Editing an antibody Fv against a Bacillaceae carrier domain protein

The starting design was an antibody Fv that sat against a largely helical, hydrophobic face of its target, a carrier domain-containing protein from Bacillaceae, using all three heavy-chain CDR loops. Every structure and outcome here was computed, and none rests on a binding measurement. Residues are numbered sequentially along each chain.

Target: MTFDQFRQLIADISHAPIEAIQEHSSFRDDIGIDSLQMVNLLVAVAEKTGVSLGNLTDSDDYVSPGNLYYALFGGN

Starting design: VH: QVQLVQSGAEVAKPGTSVKLSCKASGYTQTLVLMQWVKQRPGQGLEWIGTILPALDYIGYAQKFQGKATLTADKSSKTVYMHLSSLASEDSAVYYCARTPLVPSQGPEYWGQGTSVTVSS VL: DIVMTQSHLSMSTSLGDPVSITCKASQDISNKLAWYQQKPGQSPRRLIYSASSRAIGVPDRFTGSGAGTDFTFTISSVQAEDLAVYYCQQYYSDILTFGGGTKLEIK

Structure prediction before any mutation:
């Protein structure tokens, strides 16, 4: 999954404009994702890609799309 | 290995409150669903609620809204359940259980249970 | 809420015999069903998830089947240590519900 595909998935779940969804955007403050939407995002990513959610070991992983994408895909 | 260790037995008077704890260990991932389940003597299992500390998600069964309050300390991997306005029907064993978010499987690891006895 | 119904409160069987326990959901839950064993004085133990998948370390005499609304849990040859209450539980909804339990008694 590319970062642009990941951004589109975030847009689909959050209903936020794609322009608000950047590497350093805050999920809570800039994009407006709530807890349930974040759960739905993580489930969708795991189902579409087979990526392990076990690498999410840092509370900062959930702050921004860049942090989350790197935690999921950056350690290949 | 994953372990869930619950706080010790409680004896409380009607109208008071108690706070139960469940400390988890044996894993490093942050995306962990913690469940609370009630079992009265000789009765079945009853789900109270779920907390997902990493995402600040909390959900309750309707029966337990206002009765139970779930909180967490992320740094110590401890979740808590506060039971308010205790009555005789709150006398039960309370279990915490861990559920993976993906794949969805239902509660897989269970604590040893905490007995709460409400007596006058 | 999704109501889970176990029609038998208890069942009596002999060592070595097969036994089947049923569970019915009030709506289609796909395969999102687990079976738990609770021995006297112990915490519940998950035996089956996804209706038919055996949890790690669970003996193969324990099997599950079904989908949708009708589910069956089977012990092919009952052992003495199988004395317990067995619960079904749905996780199709984020509001989890358990069946009332079926107590297995051994003659």
């Amino acid at each position: 999954m590319t970062f642009d595909q990941f951004r589109q998935l975030i847009a689909d779940i959050s209903h936020a404009p794609i322009e608000a969804i950047q590497e350093h955007s805050s999920f809570r403050d800039d994009i407006g994702i709530d807890s349930l939407q974040m759960v739905n995002l993580l489930v969708a990513v795991a189902e579409k890609t087979g990526v392990s959610l076990g690498n999410l070991t840092d509370s900062d992983d959930y702050v921004s799309p860049g942090n989350l994408y790197y935690a999921l895909f950056g350690g290949n | 290995q994953v372990q869930l260790v619950q706080s010790g037995a409680e004896v409380a008077k009607p109208g008071t409150s108690v706070k139960l704890s469940c400390k988890a260990s044996g894993y490093t991932q942050t995306l962990v669903l913690m469940q609370w389940v009630k079992q009265r003597p000789g009765q079945g299992l009853e789900w109270i609620g779920t907390i997902l500390p990493a995402l600040d998600y909390i959900g309750y069964a309707q029966k337990f809204q206002g009765k139970a309050t779930l909180t967490a300390d992320k740094s110590s991997k401890t979740v808590y359940m506060h039971l308010s306005s205790l009555a005789s029907e709150d006398s039960a064993v309370y279990y915490c259980a861990r559920t993976p978010l993906v794949p969805s499987q239902g509660p897989e690891y269970w604590g040893q249970g905490t007995s709460v006895t409400v007596s006058s | 809420d999704i109501v889970m119904t176990q029609s038998h409160l208890s069942m009596s069987t002999s060592l070595g015999d097969p036994v089947s326990i049923t569970c019915k959901a009030s709506q289609d839950i796909s395969n999102k069903l687990a079976w738990y064993q609770q021995k006297p004085g112990q915490s519940p133990r998950r035996l089956i998830y996804s209706a038919s998948s055996r949890a790690i370390g669970v003996p193969d005499r324990f099997t599950g089947s079904g989908a949708g609304t009708d589910f069956t849990f089977t012990i092919s040859s009952v052992q003495a240590e199988d004395l317990a209450v067995y619960y079904c539980q749905q996780y199709y909804s984020d509001i989890l519900t358990f069946g009332g339990g079926t107590k297995l008694e051994i003659k």

In CDR-H1, heavy T30 hydrogen-bonded to target L56 and Y62, while heavy L31 lay against target L42, L53 and Y62. Heavy L55 and Y57 of CDR-H2 covered the helix around target S35 and V39, and heavy L101 and V102 of CDR-H3 met target V43. Each step was compared with the baseline, the best design up to that point.

The first step combined heavy L31I and T99S, for a large predicted gain. Isoleucine kept target L42 and Y62 and exchanged L53 for L56, while heavy Y57 and L101 both picked up target V39. Position 99, in CDR-H3, had no steady target contact before or after. The branched isoleucine may have seated the loops better, although this step could not separate the edits. Both entered the baseline.

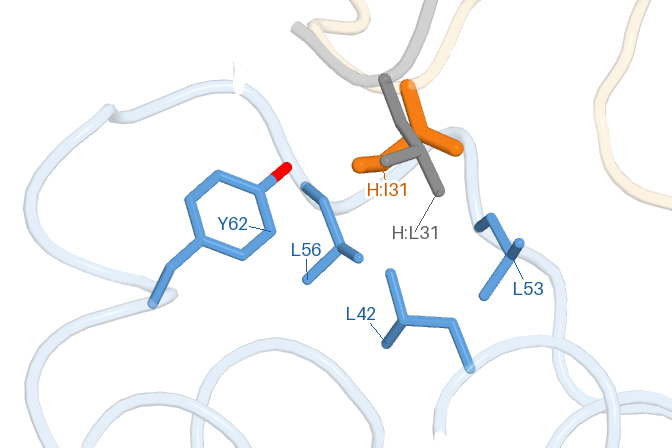
Heavy L31I beside target L42, L53, L56 and Y62, with the old side chain gray, the new one orange and target residues blue. Throughout, dashed lines are the polar contacts of just the one model drawn; the description keeps to bonds found in a majority of the models.

Heavy P107E, in CDR-H3, came out far ahead in the prediction. Neither residue held a steady contact with the target, so the effect was presumably indirect: removing proline's ring may have let the loop settle differently. Heavy Q105 gained a hydrogen bond to the backbone of target V51 and heavy L101 reached target L42, although heavy T30 lost its hydrogen bonds. The edit was carried forward.

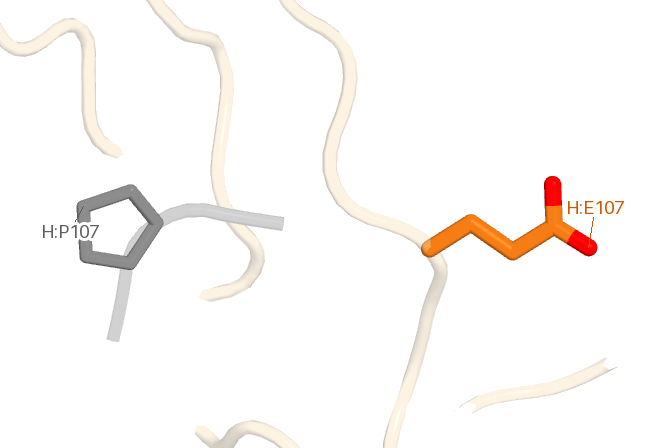
Heavy P107E, with the old binder overlaid on the new pose and no target residue near enough to draw.

Heavy Y57I with light D94Y was computed to be unfavorable. Isoleucine touched the same target residues as tyrosine had, S35, L36 and V39, and light position 94 in CDR-L3 stayed against target L36. Heavy T30 even recovered its hydrogen bonds, while heavy L101 left target L42. These contacts offered no clear explanation, and the pair was dropped.

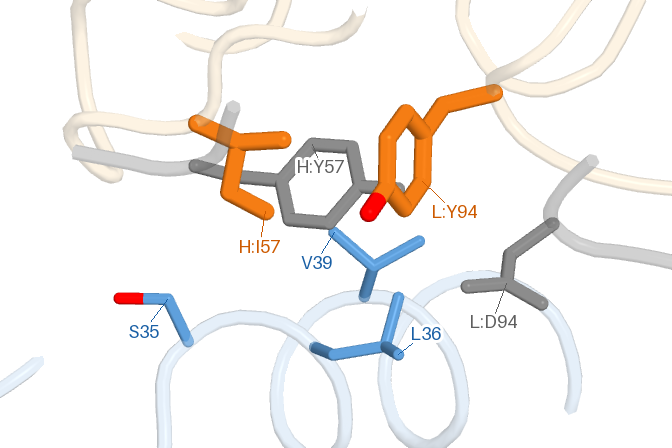
Heavy Y57I and light D94Y with target S35, L36 and V39.

Heavy T30S and I31L together left the prediction about level. Serine hydrogen-bonded to the backbone of target L56, which threonine had only grazed. Leucine kept target L56 and traded Y62 for L42 and L53. The edits may have offset each other, and the baseline stood.

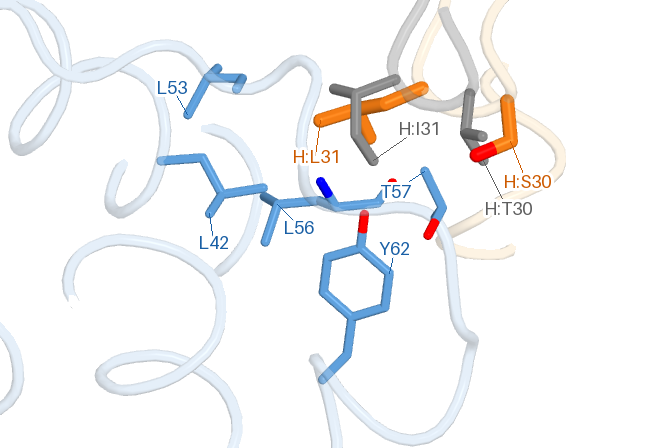
Heavy T30S and I31L among target L42, L53, L56, T57 and Y62.

Pairing heavy V102Y with Q105T brought a large predicted loss. Valine had lightly touched target V43, A46 and L53, while glutamine had hydrogen-bonded to the backbone of target V51 and L53. The edited design could not be placed with confidence, so its contacts were unknown. Tyrosine may have been too bulky, or threonine too short to reach the backbone. Neither was kept.

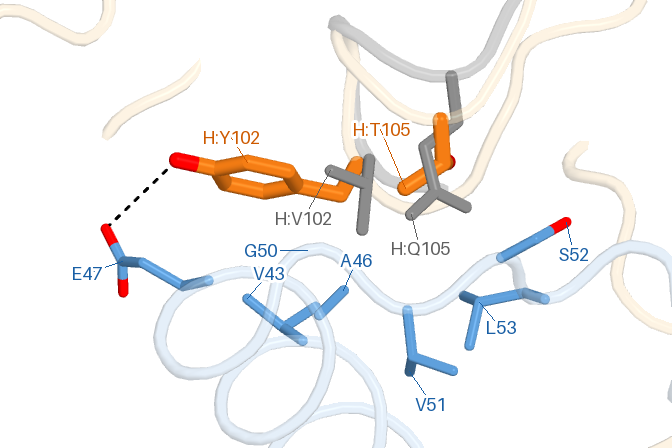
Heavy V102Y and Q105T near target V43, A46, V51, S52 and L53.

Heavy T30S returned alongside Q105M, and the design fell far behind in the prediction. Serine again bonded to the backbone of target L56. Methionine rested against target A46 and G50 but, lacking an amide, gave up glutamine's hydrogen bonds. Since T30S had earlier been part of a neutral pair, suspicion fell mainly on methionine. The baseline remained.

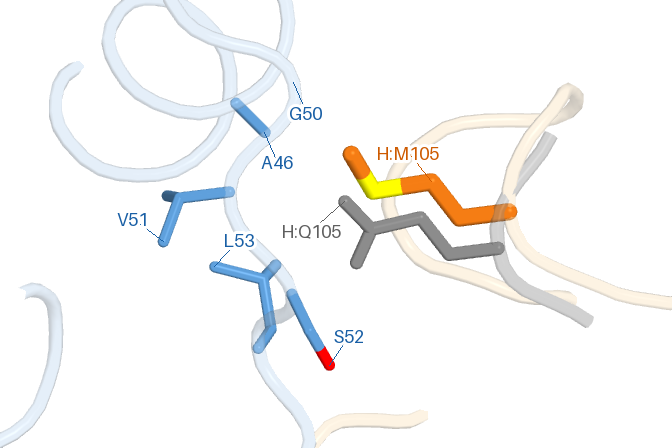
Heavy Q105M with target A46, G50, V51, S52 and L53.

Heavy L101I plus Q105Y produced a predicted loss. Isoleucine held target V43 and added V39, but let go of L42 and L53. Tyrosine hydrogen-bonded to the backbone of target A46, G50 and V51, no longer to that of L53. A well-connected new side chain was therefore no guarantee of improvement, and both edits were discarded.

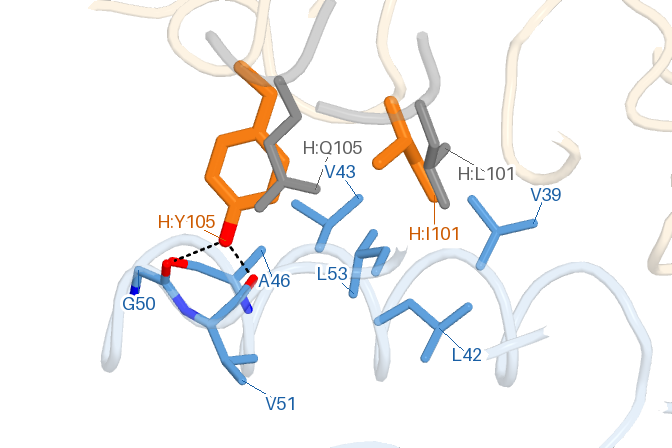
Heavy L101I and Q105Y with target V39, L42, V43, A46, G50, V51 and L53.

Heavy I31E and Y57N were computed to be strongly unfavorable. Glutamate lay against target L53 instead of L56 and Y62, probably paying a price for putting a charge on a hydrophobic patch. Asparagine hydrogen-bonded to target S35 but abandoned L36 and V39, which tyrosine's ring had covered. The pair was set aside.

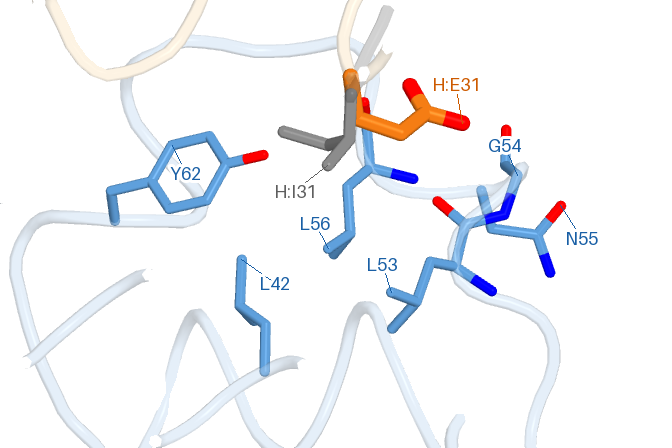
Heavy I31E near target L42, L53, L56 and Y62.

With heavy T30L and V102I, the design came out ahead in the prediction. Both positions had been making only glancing contact. Leucine now packed against target L56, T57, D58 and Y62, and isoleucine against target V43, A46 and L53. Heavy A54 also gained a backbone hydrogen bond to target Y62, though heavy I31 lost that residue. Modestly larger aliphatic side chains seemed to fill loose space, and the pair joined the baseline with the credit shared.

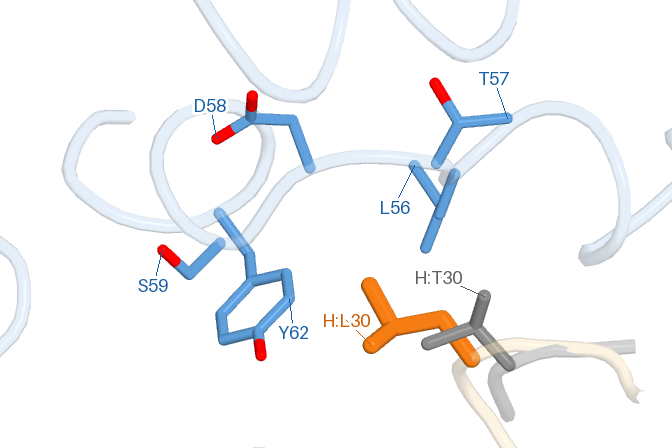
Heavy T30L against target L56, T57, D58, S59 and Y62.

A large predicted loss followed heavy L55F with L101I. Phenylalanine added target S35 and L42 to leucine's M38, V39 and Y62, while isoleucine kept target L53 but lost V43. Heavy L30, I31 and Y57 each shed a hydrophobic partner, suggesting that the ring may have crowded its neighbors. Both original leucines stayed.

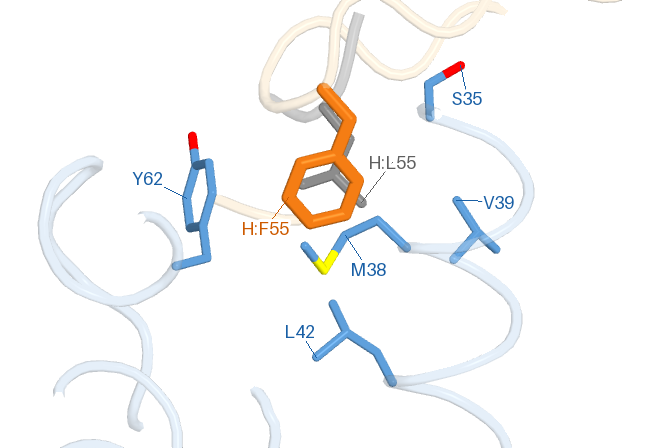
Heavy L55F with target S35, M38, V39, L42 and Y62.

Heavy L30Y and A54L came out behind in the prediction. Tyrosine retained only target T57 from the stretch that leucine had covered. At position 54, leucine packed on target Y62, but the backbone hydrogen bond to it disappeared. Further bulk here apparently spoiled the fit, and the edits were not adopted.

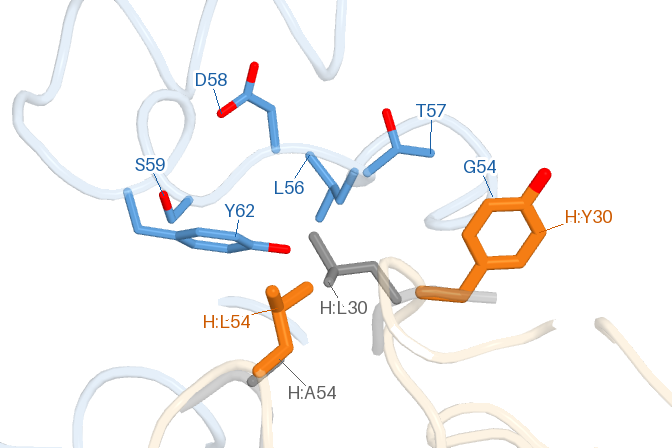
Heavy L30Y and A54L around target L56, T57, D58 and Y62.

Heavy Q29R with I31L was computed to be unfavorable. Arginine merely brushed target G54, as glutamine had. Leucine kept target L42 and took up L53 and Y62 in place of L56. Heavy L30 lost target L56 too, and heavy A54 lost its hydrogen bond. The baseline was unchanged.

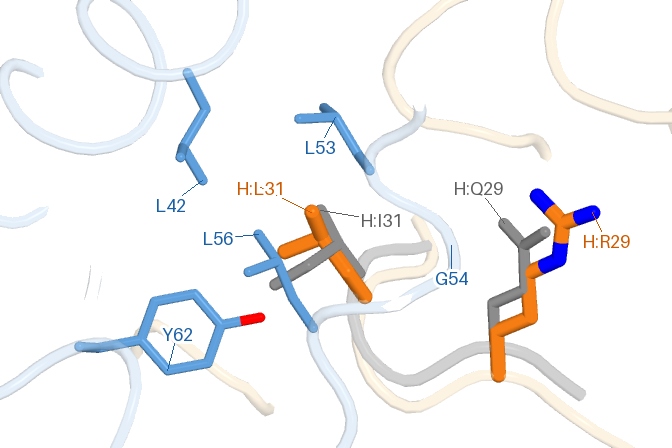
Heavy Q29R and I31L with target L42, L53, G54, L56 and Y62.

Heavy I31L alone also gave a predicted loss, so arginine was not needed to explain the previous result. Leucine again took target L53 rather than L56, with the same losses at heavy L30 and A54. The two isomers differ only in where they branch, and isoleucine's shape seemed to support its neighbors better in this baseline. It was retained.

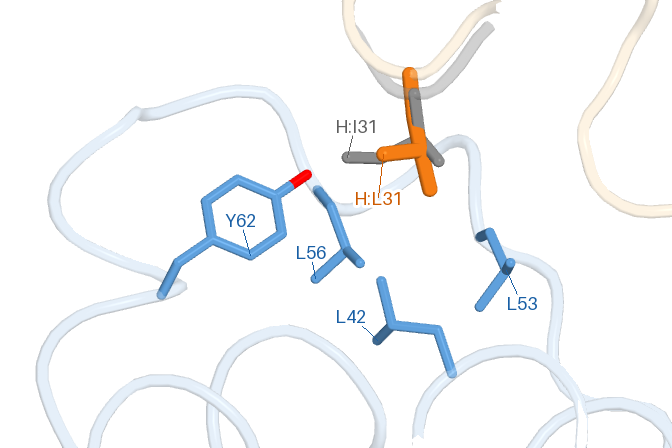
Heavy I31L among target L42, L53, L56 and Y62.

Light K32N, in CDR-L1, made little difference to the prediction. Lysine had formed a salt bridge with target E47, whereas asparagine had no steady contact. The bridge apparently added little, as is common when water competes for the charges. Lysine stayed.

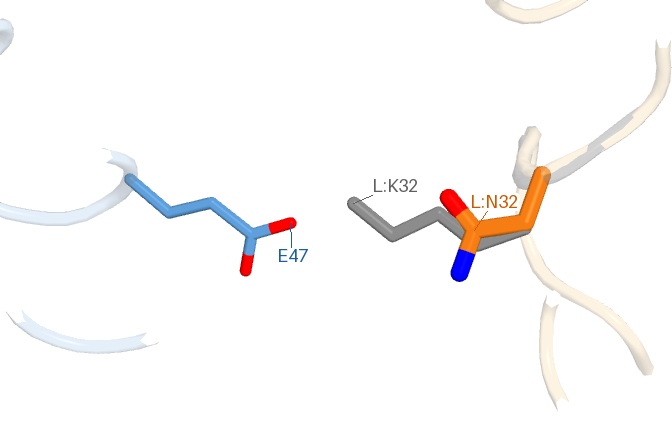
Light K32N and target E47.

Light K32H was likewise computed to be about neutral. Histidine only skimmed target E47, again suggesting that the salt bridge was dispensable. The baseline held.

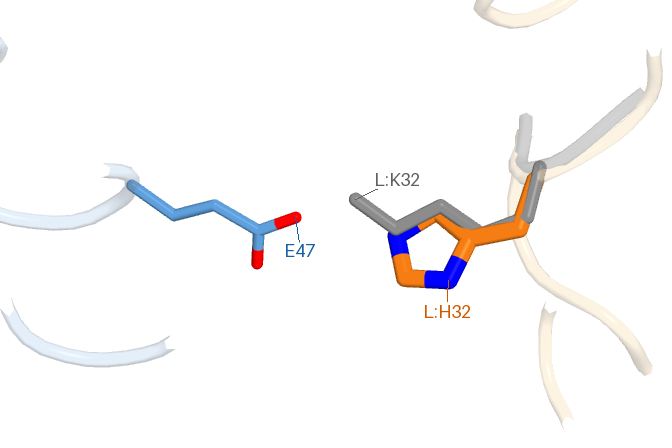
Light K32H and target E47.

Heavy A54W with Y57Q ended far behind in the prediction. Tryptophan found no steady contact, and the backbone hydrogen bond to target Y62 was gone. Glutamine kept target L36 but lost S35 and V39, while heavy L55 slipped off target M38. CDR-H2 seemed to have lost its close fit to the helix, and neither edit was kept.

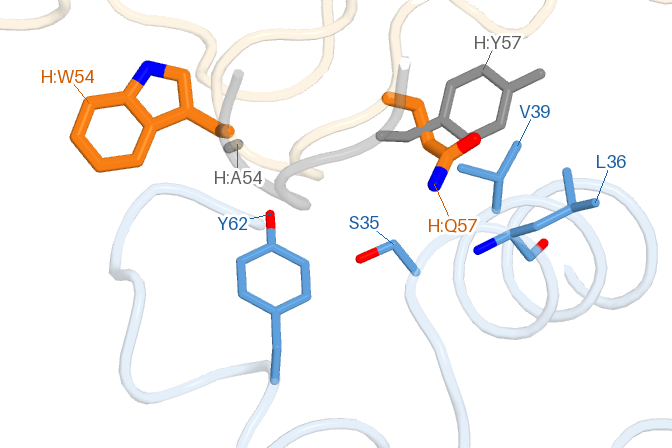
Heavy A54W and Y57Q with target S35, L36, V39 and Y62.

The best design overall carried heavy T30L, L31I, T99S, V102I and P107E. It came out far ahead of the start in the prediction, with a confidently modelled interface.

Final design: VH: QVQLVQSGAEVAKPGTSVKLSCKASGYTQLIVLMQWVKQRPGQGLEWIGTILPALDYIGYAQKFQGKATLTADKSSKTVYMHLSSLASEDSAVYYCARSPLIPSQGEEYWGQGTSVTVSS VL: DIVMTQSHLSMSTSLGDPVSITCKASQDISNKLAWYQQKPGQSPRRLIYSASSRAIGVPDRFTGSGAGTDFTFTISSVQAEDLAVYYCQQYYSDILTFGGGTKLEIK

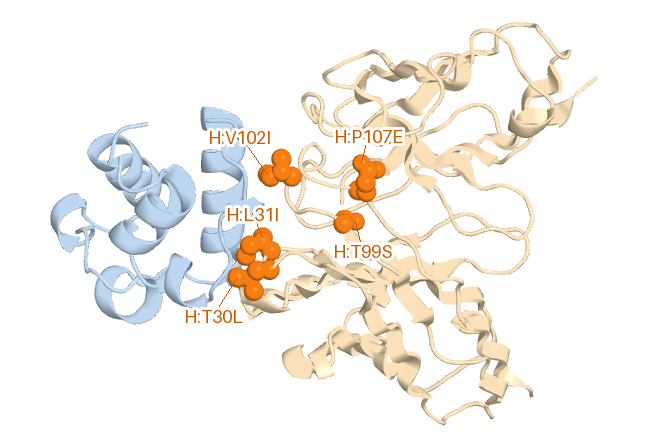
The whole final complex, with the target pale blue, the binder pale orange and side chains that differ from the start as orange spheres.

The predictions favored medium-sized aliphatic side chains across this target's hydrophobic face: heavy L30 and I31 around target L42, L56 and Y62, heavy L55 on target M38 and V39, and heavy L101 and I102 on target V43 and L53. Around that core, they favored a small heavy A54 beside target Y62, an aromatic heavy Y57 over target S35, L36 and V39, and the amide of heavy Q105 at the backbone of target V51 and L53. Away from the contact surface, glutamate was preferred to proline at heavy 107, while the salt bridge from light K32 appeared optional. The changes to avoid, although judged from paired edits, were aromatic rings at heavy 30, 54, 55 or 102, a charge at heavy 31, and the replacement of heavy Y57, L101 or Q105.